The target is a PqqD family peptide modification chaperone from Intrasporangium.

Target sequence (residues cited without a prefix): MSGYGATTVVRLGPVVDVLTTDQGTVALVERQVGHQVVRVSDLGSVVLELLEAGPATVAQVAARLVEVYGAPPDSDAVEATAKALGDMSRTGLISAEKPGAQRP

Starting antibody Fv (H: heavy, L: light, each numbered sequentially): VH: QVQLKESGPGLVAPSQSLSITCTVSGFSLTDYSVSWIRQPPGKGLEWLGVIHFFGNPNYNSAFLSRLSISKDNSKSQVFLKMNSLQTDDTAIYYCVRATYPMLVVWGAGTTVTVSS VL: DVLMTQTPLSLPVSLGDQASISCRSSQSLQYSENINYLEWYLQKPGQSPQLLIYKASKRASGVPDRFSGSGSGTDFTLKINRVEAEDLGLYYCFQSLKFPPTFGGGTKLEIK

Computed backbone of the complex, before any changes:
């Protein structure tokens, strides 16, 4: 379980660069030592594109994904989005912010 | 390496149903969406619908009442069914793997002729 | 639905000419300041379509630099700097911003 709710705010992680081609999307993620190339799914590439403009709530990410892919037929879009964002968080592509916790 | 191959009936009588199978290789249907596009003779491309990697289909509203798209992930197959065919449904039918938002890998297409 | 209008419908050229194809959409295709969801595809005779340009101006992998895309909002152009024989065929613009995605009517690039 990701633990993310509809109002949870997410943002880009320590992503140094994103390369999108017709062959797919890869991101260069900064680690404590060096960098790591991370393969990004189609869903993930839409998320990263949205978050380039700034942080967004899980609900806002879900709305964008529904605009691109349509509503999932057998599940709640916000729940499906929260799960995908949890997966992306584990690779360093995105991170969650708590309400009221600001970063400069 | 990534390939899509359509297999359809060739000739169909008016008012009957069309079934086309798209068999994919080199990728998993759990990772990529597959779209269906057709091209009537001497005319342009028409986007029909899509089945997304998590299994939800979505359809061009012009075909919503008679079009069904489904898949079997374990068999690497995507299915198109279209009811109530008429002669203007004669076309080459393509299945296409998307790499968001691009239509990158196309099948060779299968010709469907609707004629009495 | 977003209507995509291509002009011209037929574009006769000599090899080595510059060719220019216009695509106009009935709604803006701009997602953000620098992102427009417009693509160009080429269908060579007897073949399936192939991607040439995405996000209005980015060349797909393996596409020669004689192809360029430009425009934003509702008006887009594909240019071919020096037409070669392998460039002949049907060109389609395609929008992927608004559901359902829609193609333009096509432009046939052919020899005079």
């Amino acid at each position: 379980m990701s633990g993310y709710g509809a109002t949870t705010v997410v943002r880009l992680g320590p992503v140094v660069d994103v390369l999108t081609t017709d062959q797919g999307t890869v991101a260069l993620v900064e680690r404590q030592v060096g960098h790591q190339v991370v393969r990004v799914s189609d869903l993930g590439s839409v998320v990263l594109e949205l978050l380039e403009a700034g942080p967004a709530t899980v609900a806002q990410v879900a709305a964008r994904l529904v605009e691109v892919y349509g509503a999932p037929p057998d599940s709640d879009a916000v729940e499906a989005t929260a799960k995908a964002l949890g997966d992306m968080s584990r690779t360093g592509l995105i991170s969650a912010e708590k309400p009221g916790a600001q970063r400069p | 390496q990534v390939q899509l191959k359509e297999s359809g009936p060739g000739l169909v009588a008016p008012s009957q149903s069309l079934s086309i199978t798209c068999t994919v290789s080199g990728f998993s249907l759990t990772d990529y969406s597959v779209s269906w596009i057709r091209q009537p003779p001497g005319k342009g491309l028409e986007w029909l619908g899509v089945i997304h990697f998590f299994g939800n289909p979505n359809y061009n509203s012009a075909f919503l009442s008679r079009l069904s798209i489904s898949k079997d992930n374990s068999k690497s197959q995507v299915f198109l069914k279209m009811n109530s065919l008429q002669t203007d449904d004669t076309a080459i039918y393509y299945c296409v793997r998307a790499t968001y938002p691009m239509l990158v890998v196309w099948g060779a297409g299968t010709t469907v002729t609707v004629s009495s | 639905d977003v209507l995509m209008t291509q002009t011209p419908l037929s574009l006769p050229v000599s090899l080595g000419d510059q060719a220019s194809i216009s695509c106009r959409s009935s709604q803006s295709l701009q997602y953000s300041e620098n992102i427009n969801y417009l693509e160009w595809y080429l269908q060579k005779p007897g073949q399936s379509p192939q991607l040439l340009i995405y996000k209005a101006s980015k060349r797909a992998s393996g596409v020669p630099d004689r192809f360029s895309g430009s425009g934003s909002g509702t008006d887009f152009t594909l240019k071919i700097n020096r037409v070669e024989a392998e460039d002949l065929g049907l060109y389609y613009c395609f929008q992927s911003l608004k559901f359902p995605p829609t193609f333009g009517g096509g432009t046939k690039l052919e020899i005079k």

Every structure and binding outcome here is a computational prediction, not a measurement.

## Mutant 1

What happens with H:Tyr32→His in CDR-H1 and H:Phe53→Ser in CDR-H2?

Predicted affinity is essentially unchanged, and the starting design remains the baseline. H:Tyr32 rests against the target's Asp42, and H:Phe53 against Leu43 and Tyr69, while their smaller replacements only graze the surface. New contacts, including a hydrogen bond from H:Asn58 to the Gly70 backbone, may compensate.

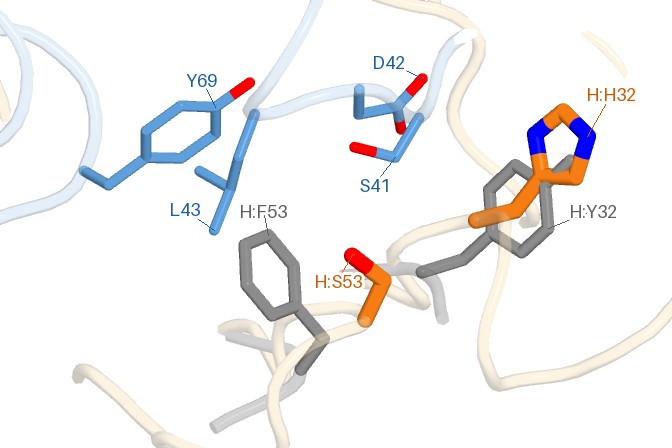
H:Tyr32→His and H:Phe53→Ser near Asp42, Leu43 and Tyr69, with old side chains gray, new ones orange and target residues blue. Throughout, dashed lines are the polar contacts of just the one model drawn; the text goes by what most predictions agree on, which may be fewer bonds.

## Mutant 2

What does L:Tyr37→Phe do in CDR-L1?

Predicted affinity decreases. The tyrosine lies against Glu49, on a target helix, and hydrogen-bonds to it. Phenylalanine lacks the hydroxyl for that bond, a plausible cause, although the mutant's placement is too uncertain to read contacts from.

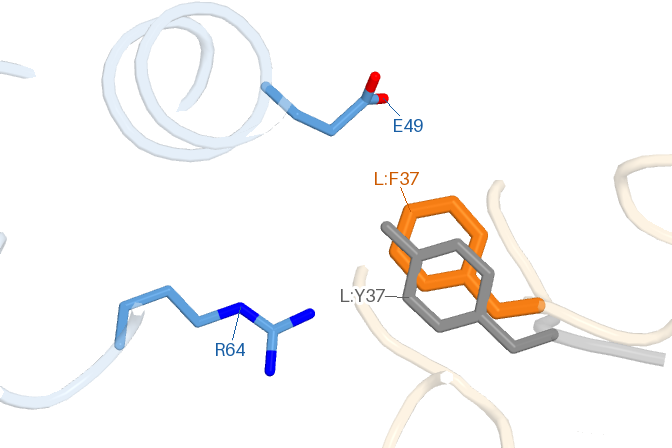
L:Tyr37→Phe beside Glu49 and Arg64.

## Mutant 3

How does L:Tyr37→His fare?

Predicted affinity increases sharply, making this the baseline. Like tyrosine, histidine both touches Glu49 and hydrogen-bonds to it, which suggests that this carboxylate wants a donor. The smaller ring may fit better, but the contacts do not explain so large a gain.

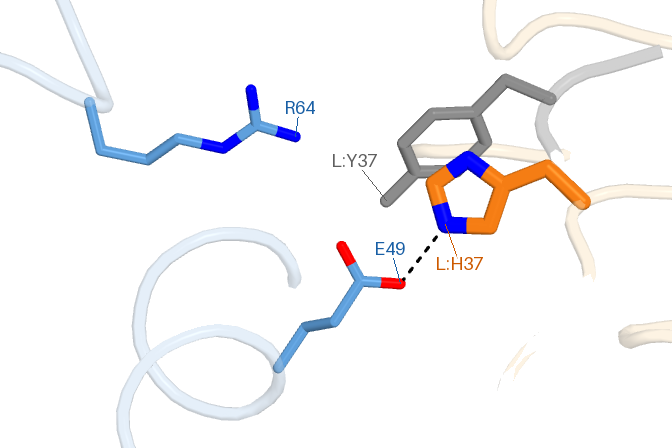
L:Tyr37→His beside Glu49 and Arg64.

## Mutant 4

What follows from L:Tyr31→Met, also in CDR-L1?

The result is a decrease in predicted affinity. Tyrosine spans Glu49 and Arg64, whereas methionine keeps Glu49 and exchanges Arg64 for Leu50. A flat ring may cover these long charged side chains better than a flexible chain does.

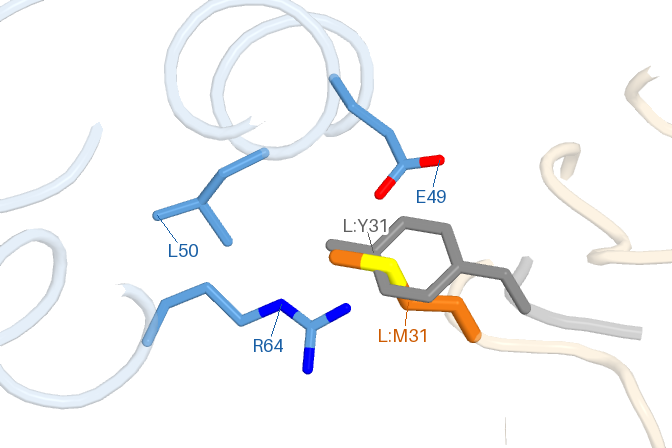
L:Tyr31→Met among Glu49, Leu50 and Arg64.

## Mutant 5

What is the effect of H:Tyr100→Leu in CDR-H3?

Predicted affinity decreases steeply. The tyrosine nestles against the helical residues Ser45, Val46, Glu49 and Val68, hydrogen-bonds to Glu49 and Arg64, and binds Asp42 through its backbone. Leucine contacts only Tyr69. The site appears to need both a broad nonpolar surface and a polar tip.

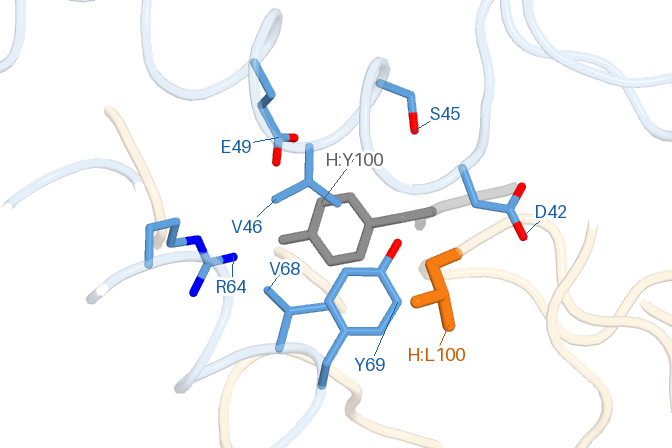
H:Tyr100→Leu with Asp42, Val46, Glu49, Arg64, Val68 and Tyr69.

## Mutant 6

What about H:Phe54→Arg in CDR-H2?

A large decrease in predicted affinity follows. Phenylalanine sits on Tyr69 and the loop residues Pro72 and Pro73, good partners for an aromatic ring. With arginine the antibody shifts, and the side chain forms a salt bridge with Asp87 while approaching the like-charged Lys83. That mixed environment seems a poor exchange for the proline contacts.

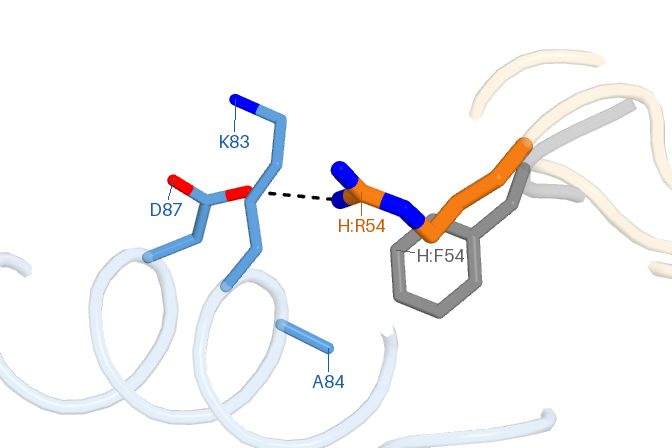
H:Phe54→Arg near Lys83, Ala84 and Asp87, with the old binder laid onto the new pose.

## Mutant 7

How do H:Phe54→Ala and L:Tyr31→Phe act together?

Predicted affinity decreases. L:Phe31 preserves the contacts with Glu49 and Arg64 and adds Leu50, but H:Ala54 has no lasting contact, and the antibody moves. The uncovered prolines are the likelier cause, though the two mutations are not separated.

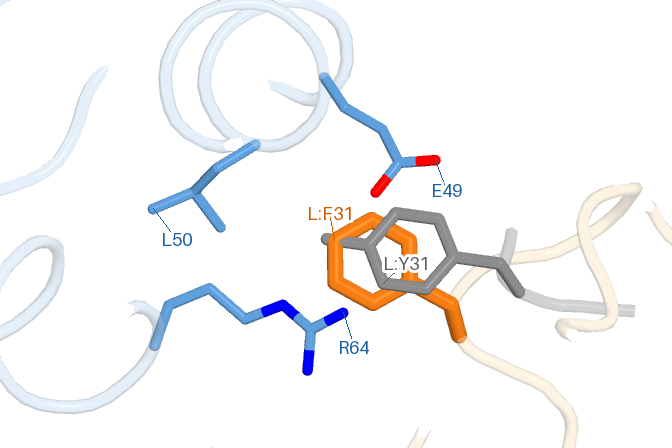
L:Tyr31→Phe among Glu49, Leu50 and Arg64.

## Mutant 8

What comes of H:Arg97→Gln with H:Ala98→Arg at the base of CDR-H3?

Predicted affinity increases, and both mutations join the baseline. Position 97 stays peripheral, brushing Asp22 instead of Gln23 and Gly24. H:Ala98 hardly reaches Asp42, whereas the long, positive arginine forms a salt bridge with it. That pairing plausibly helps, but neither mutation is tested alone. Meanwhile, L:Tyr31 loses Arg64.

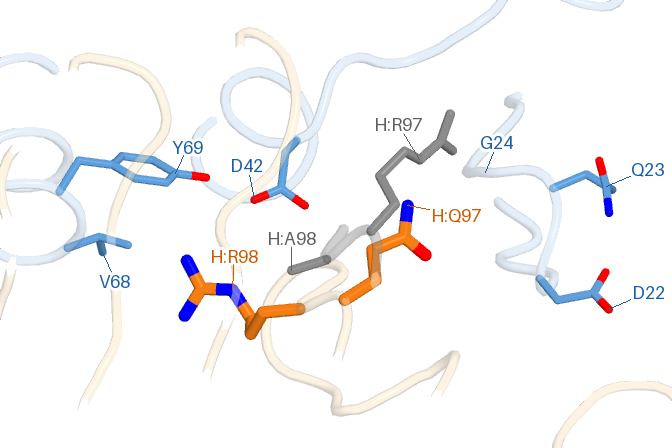
H:Arg97→Gln and H:Ala98→Arg near Asp22, Gln23, Gly24 and Asp42.

## Mutant 9

How does L:Tyr31→Met behave on this baseline?

Again, predicted affinity decreases. Both residues now contact only Glu49, so losing Arg64 cannot be the whole explanation for methionine's earlier result. H:Phe54 slips off Ala71, but the contacts offer no clear cause.

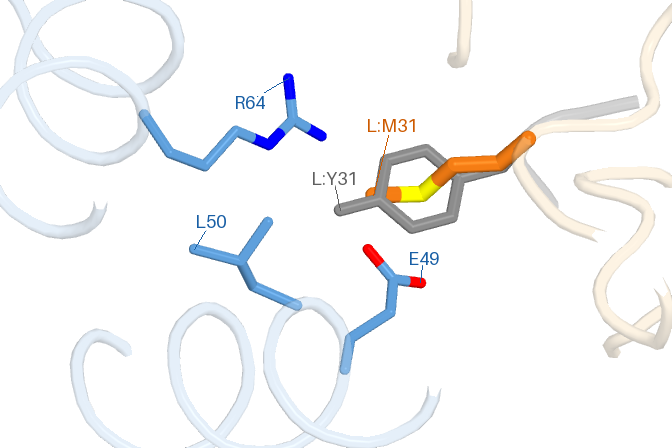
L:Tyr31→Met with Glu49, Leu50 and Arg64.

## Mutant 10

What happens when H:Phe54→Leu accompanies H:Val105→Ile in CDR-H3?

Predicted affinity decreases greatly. Leucine leaves the patch of Ala71, Pro72 and Pro73 and merely skims Ala84, while isoleucine loses valine's contact with Asp22. Both replacements are hydrophobic, so shape may matter here, and either could be responsible.

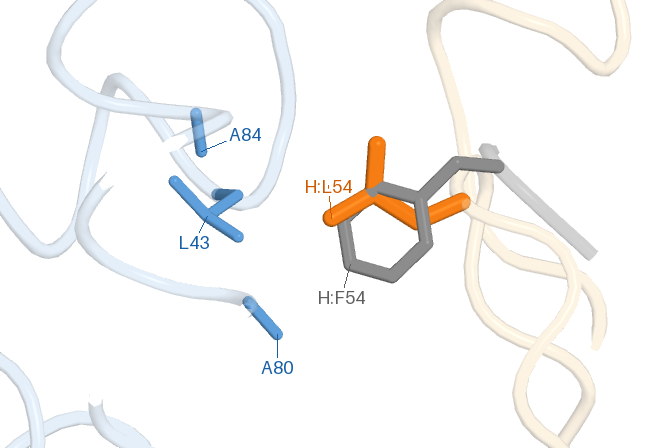
H:Phe54→Leu near Leu43, Ala80 and Ala84, with the old binder laid onto the new pose.

## Mutant 11

What results from H:Phe54→Gly with H:Tyr100→Ile?

The decrease in predicted affinity is large. Glycine has no side chain to lay on the prolines. Isoleucine keeps the backbone bond to Asp42 and touches Val46 and Tyr69, but cannot hydrogen-bond to Glu49 or Arg64. The antibody repositions, and both losses probably contribute.

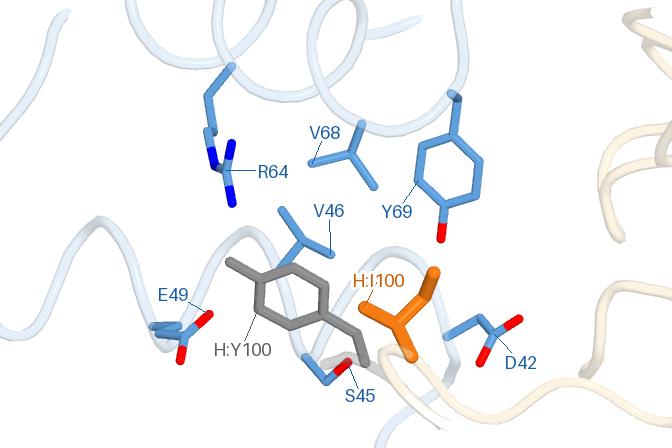
H:Tyr100→Ile with Asp42, Val46, Glu49, Arg64 and Tyr69.

## Mutant 12

How do H:Asn56→Met in CDR-H2 and L:Ile35→Asn in CDR-L1 fare?

Together they decrease predicted affinity. H:Asn56 hydrogen-bonds to the Tyr69 backbone, while the nonpolar methionine only brushes Ala71. L:Asn35 trades isoleucine's contact with Glu52 for a hydrogen bond to Glu49, which apparently does not repay the losses.

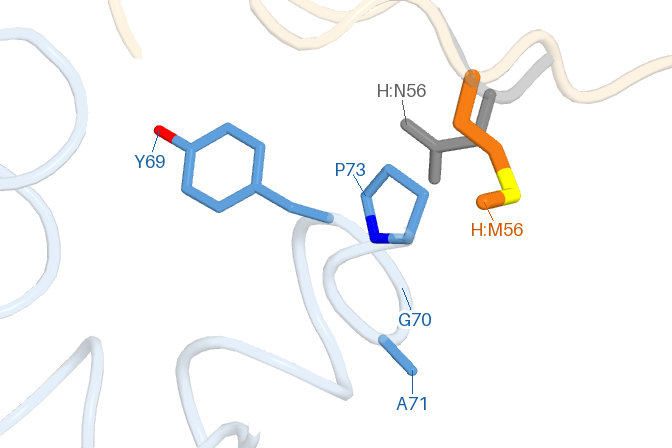
H:Asn56→Met beside Tyr69, Gly70, Ala71 and Pro73.

## Mutant 13

What does H:Tyr32→Thr do?

Predicted affinity decreases markedly. Tyrosine leans on Asp42, but threonine holds no stable contact and is probably too short. Histidine, tolerated alongside another mutation in mutant 1, at least keeps a ring and a faint contact.

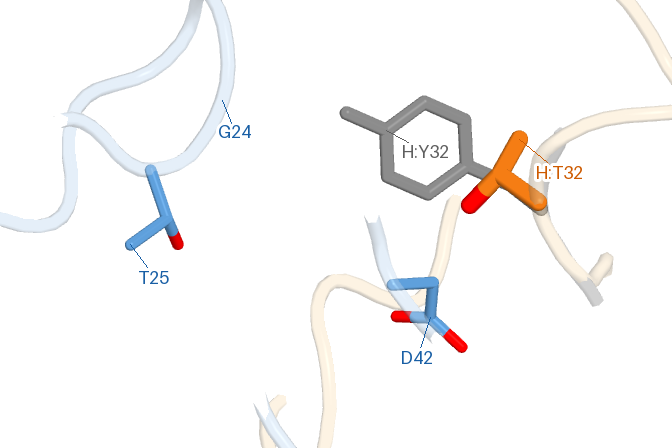
H:Tyr32→Thr near Gly24, Thr25 and Asp42.

## Mutant 14

What follows when L:Tyr31→Gln is paired with L:Ser61→Arg in CDR-L2?

The pair greatly decreases predicted affinity. Glutamine only grazes Glu49 and Arg64, giving up the ring's close fit on Glu49. Arginine lies against Thr21, which serine scarcely reaches. The methionine results cast suspicion on position 31, without clearing the arginine.

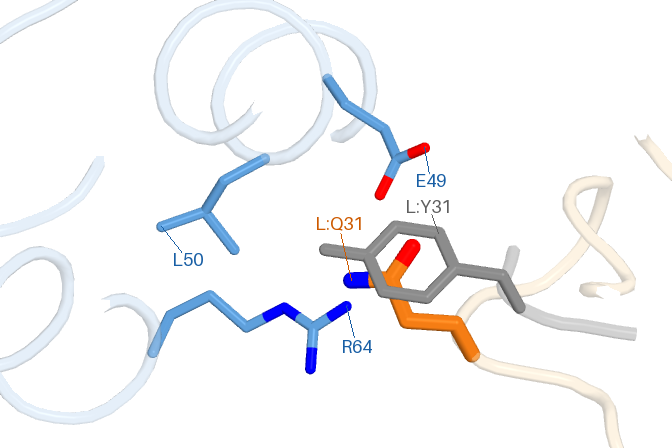
L:Tyr31→Gln among Glu49, Leu50 and Arg64.

## Mutant 15

What is the effect of H:Phe53→Gln with H:Phe54→Ile?

Predicted affinity decreases substantially. The rings leave Tyr69 and the proline loop as the antibody shifts. Glutamine hydrogen-bonds to Ser41 and the backbones of Asp42 and Leu43, while isoleucine just brushes Ala80. These polar bonds seem unable to replace the aromatic contacts and the lost bond from H:Asn56 to Tyr69.

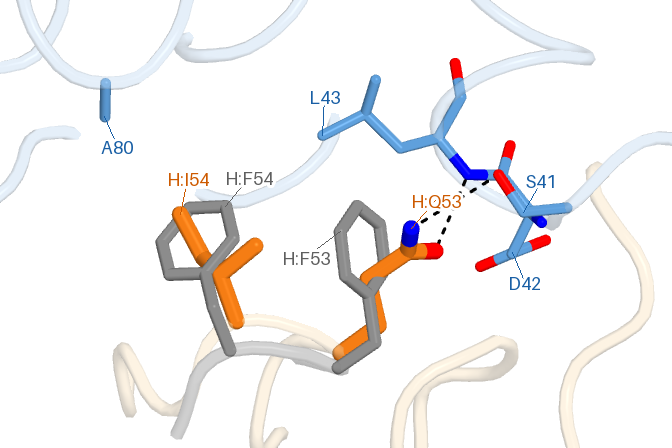
H:Phe53→Gln and H:Phe54→Ile near Ser41, Asp42, Leu43 and Ala80, with the old binder laid onto the new pose.

## Mutant 16

What about H:Tyr100→Ser with L:Tyr31→His?

There is a steep decrease in predicted affinity. Both tyrosines contact Glu49 in the baseline, but the mutant has no reliable binding mode to compare. Serine's hydroxyl is presumably too close to the backbone to stand in for tyrosine's, and histidine's share is unknown.

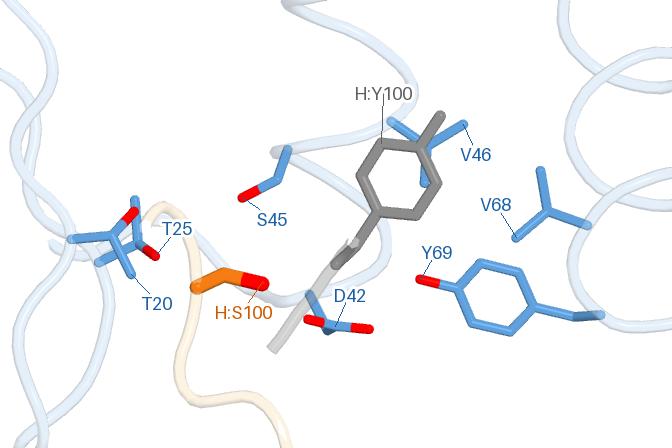
H:Tyr100→Ser near Asp42, Ser45, Val46 and Val68, with the mutant laid onto the baseline's pose.

## Mutant 17

What happens with H:Phe54→Asn and H:Arg98→Ala?

Predicted affinity decreases by a wide margin. Asparagine does not hold the proline loop, and alanine gives up the salt bridge with Asp42. The antibody shifts, and H:Tyr100 loses its bond to Arg64. Weakening two attachment points at once may be what unsettles the interface.

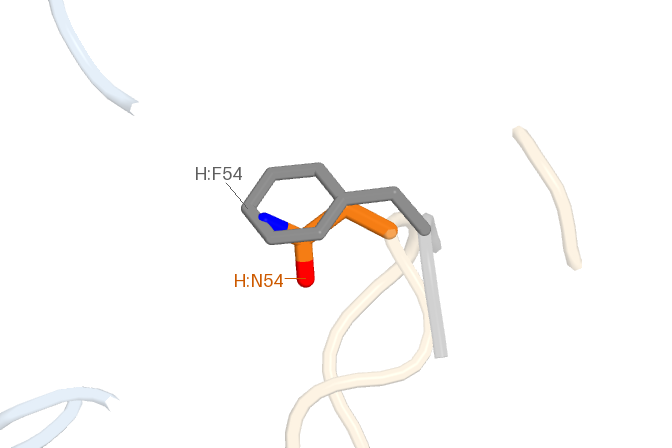
H:Phe54→Asn with the old binder laid onto the new pose and no target residue close enough to draw.

## Mutant 18

How does H:Phe54→Asn fare with L:Ser61→Tyr?

Predicted affinity increases, and both mutations enter the baseline. Asparagine keeps only Pro73 from phenylalanine's patch. Where serine scarcely meets Thr21, tyrosine lies against Leu19 and Thr21, and its backbone hydrogen-bonds to that of Thr20 on a target strand. H:Val2 and H:Gly26 also gain backbone bonds to Gln23 and Arg39, respectively. The strand contacts may outweigh the reduced proline coverage, and H:Arg98 is retained this time, but no mutant isolates these effects.

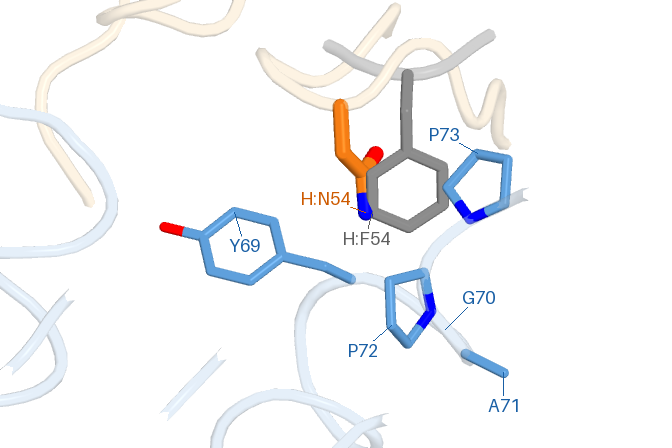
H:Phe54→Asn beside Tyr69, Ala71, Pro72 and Pro73.

## The resulting design

Mutant 18 is the best overall, with a confidently modelled interface and a large increase in predicted affinity over the start. It carries H:Phe54→Asn, H:Arg97→Gln, H:Ala98→Arg, L:Tyr37→His and L:Ser61→Tyr.

Final sequence: VH: QVQLKESGPGLVAPSQSLSITCTVSGFSLTDYSVSWIRQPPGKGLEWLGVIHFNGNPNYNSAFLSRLSISKDNSKSQVFLKMNSLQTDDTAIYYCVQRTYPMLVVWGAGTTVTVSS VL: DVLMTQTPLSLPVSLGDQASISCRSSQSLQYSENINHLEWYLQKPGQSPQLLIYKASKRAYGVPDRFSGSGSGTDFTLKINRVEAEDLGLYYCFQSLKFPPTFGGGTKLEIK

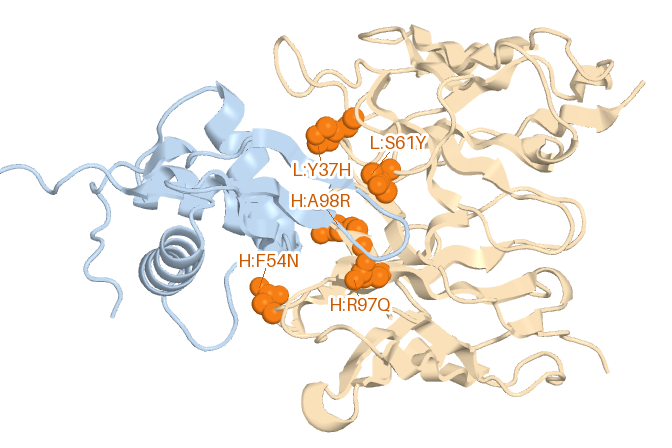
The whole final complex, with the target pale blue, the binder pale orange and side chains that differ from the start as orange spheres.

## What the target wants

The predictions favor tyrosine at H:100, covering Val46 and Val68 with its hydroxyl reaching Arg64. Glu49 is best served by a hydrogen-bonding histidine at L:37 and tyrosine at L:31. Around Asp42, they favor a ring at H:32 and, on evidence from paired mutations, arginine at H:98.

Tyr69 and the proline loop suit aromatic contact from H:53 and H:54 and a backbone hydrogen bond from H:Asn56. Serine at H:53 is tolerated in one pairing, and replacing H:Phe54 comes out ahead only as asparagine alongside L:Tyr61, which extends the interface onto Leu19, Thr20 and Thr21.

The predictions disfavor aliphatic or small residues at H:100, phenylalanine at L:37, methionine at L:31, threonine at H:32 and arginine at H:54. New polar bonds that come at the expense of established aromatic contacts are generally a poor trade in these models.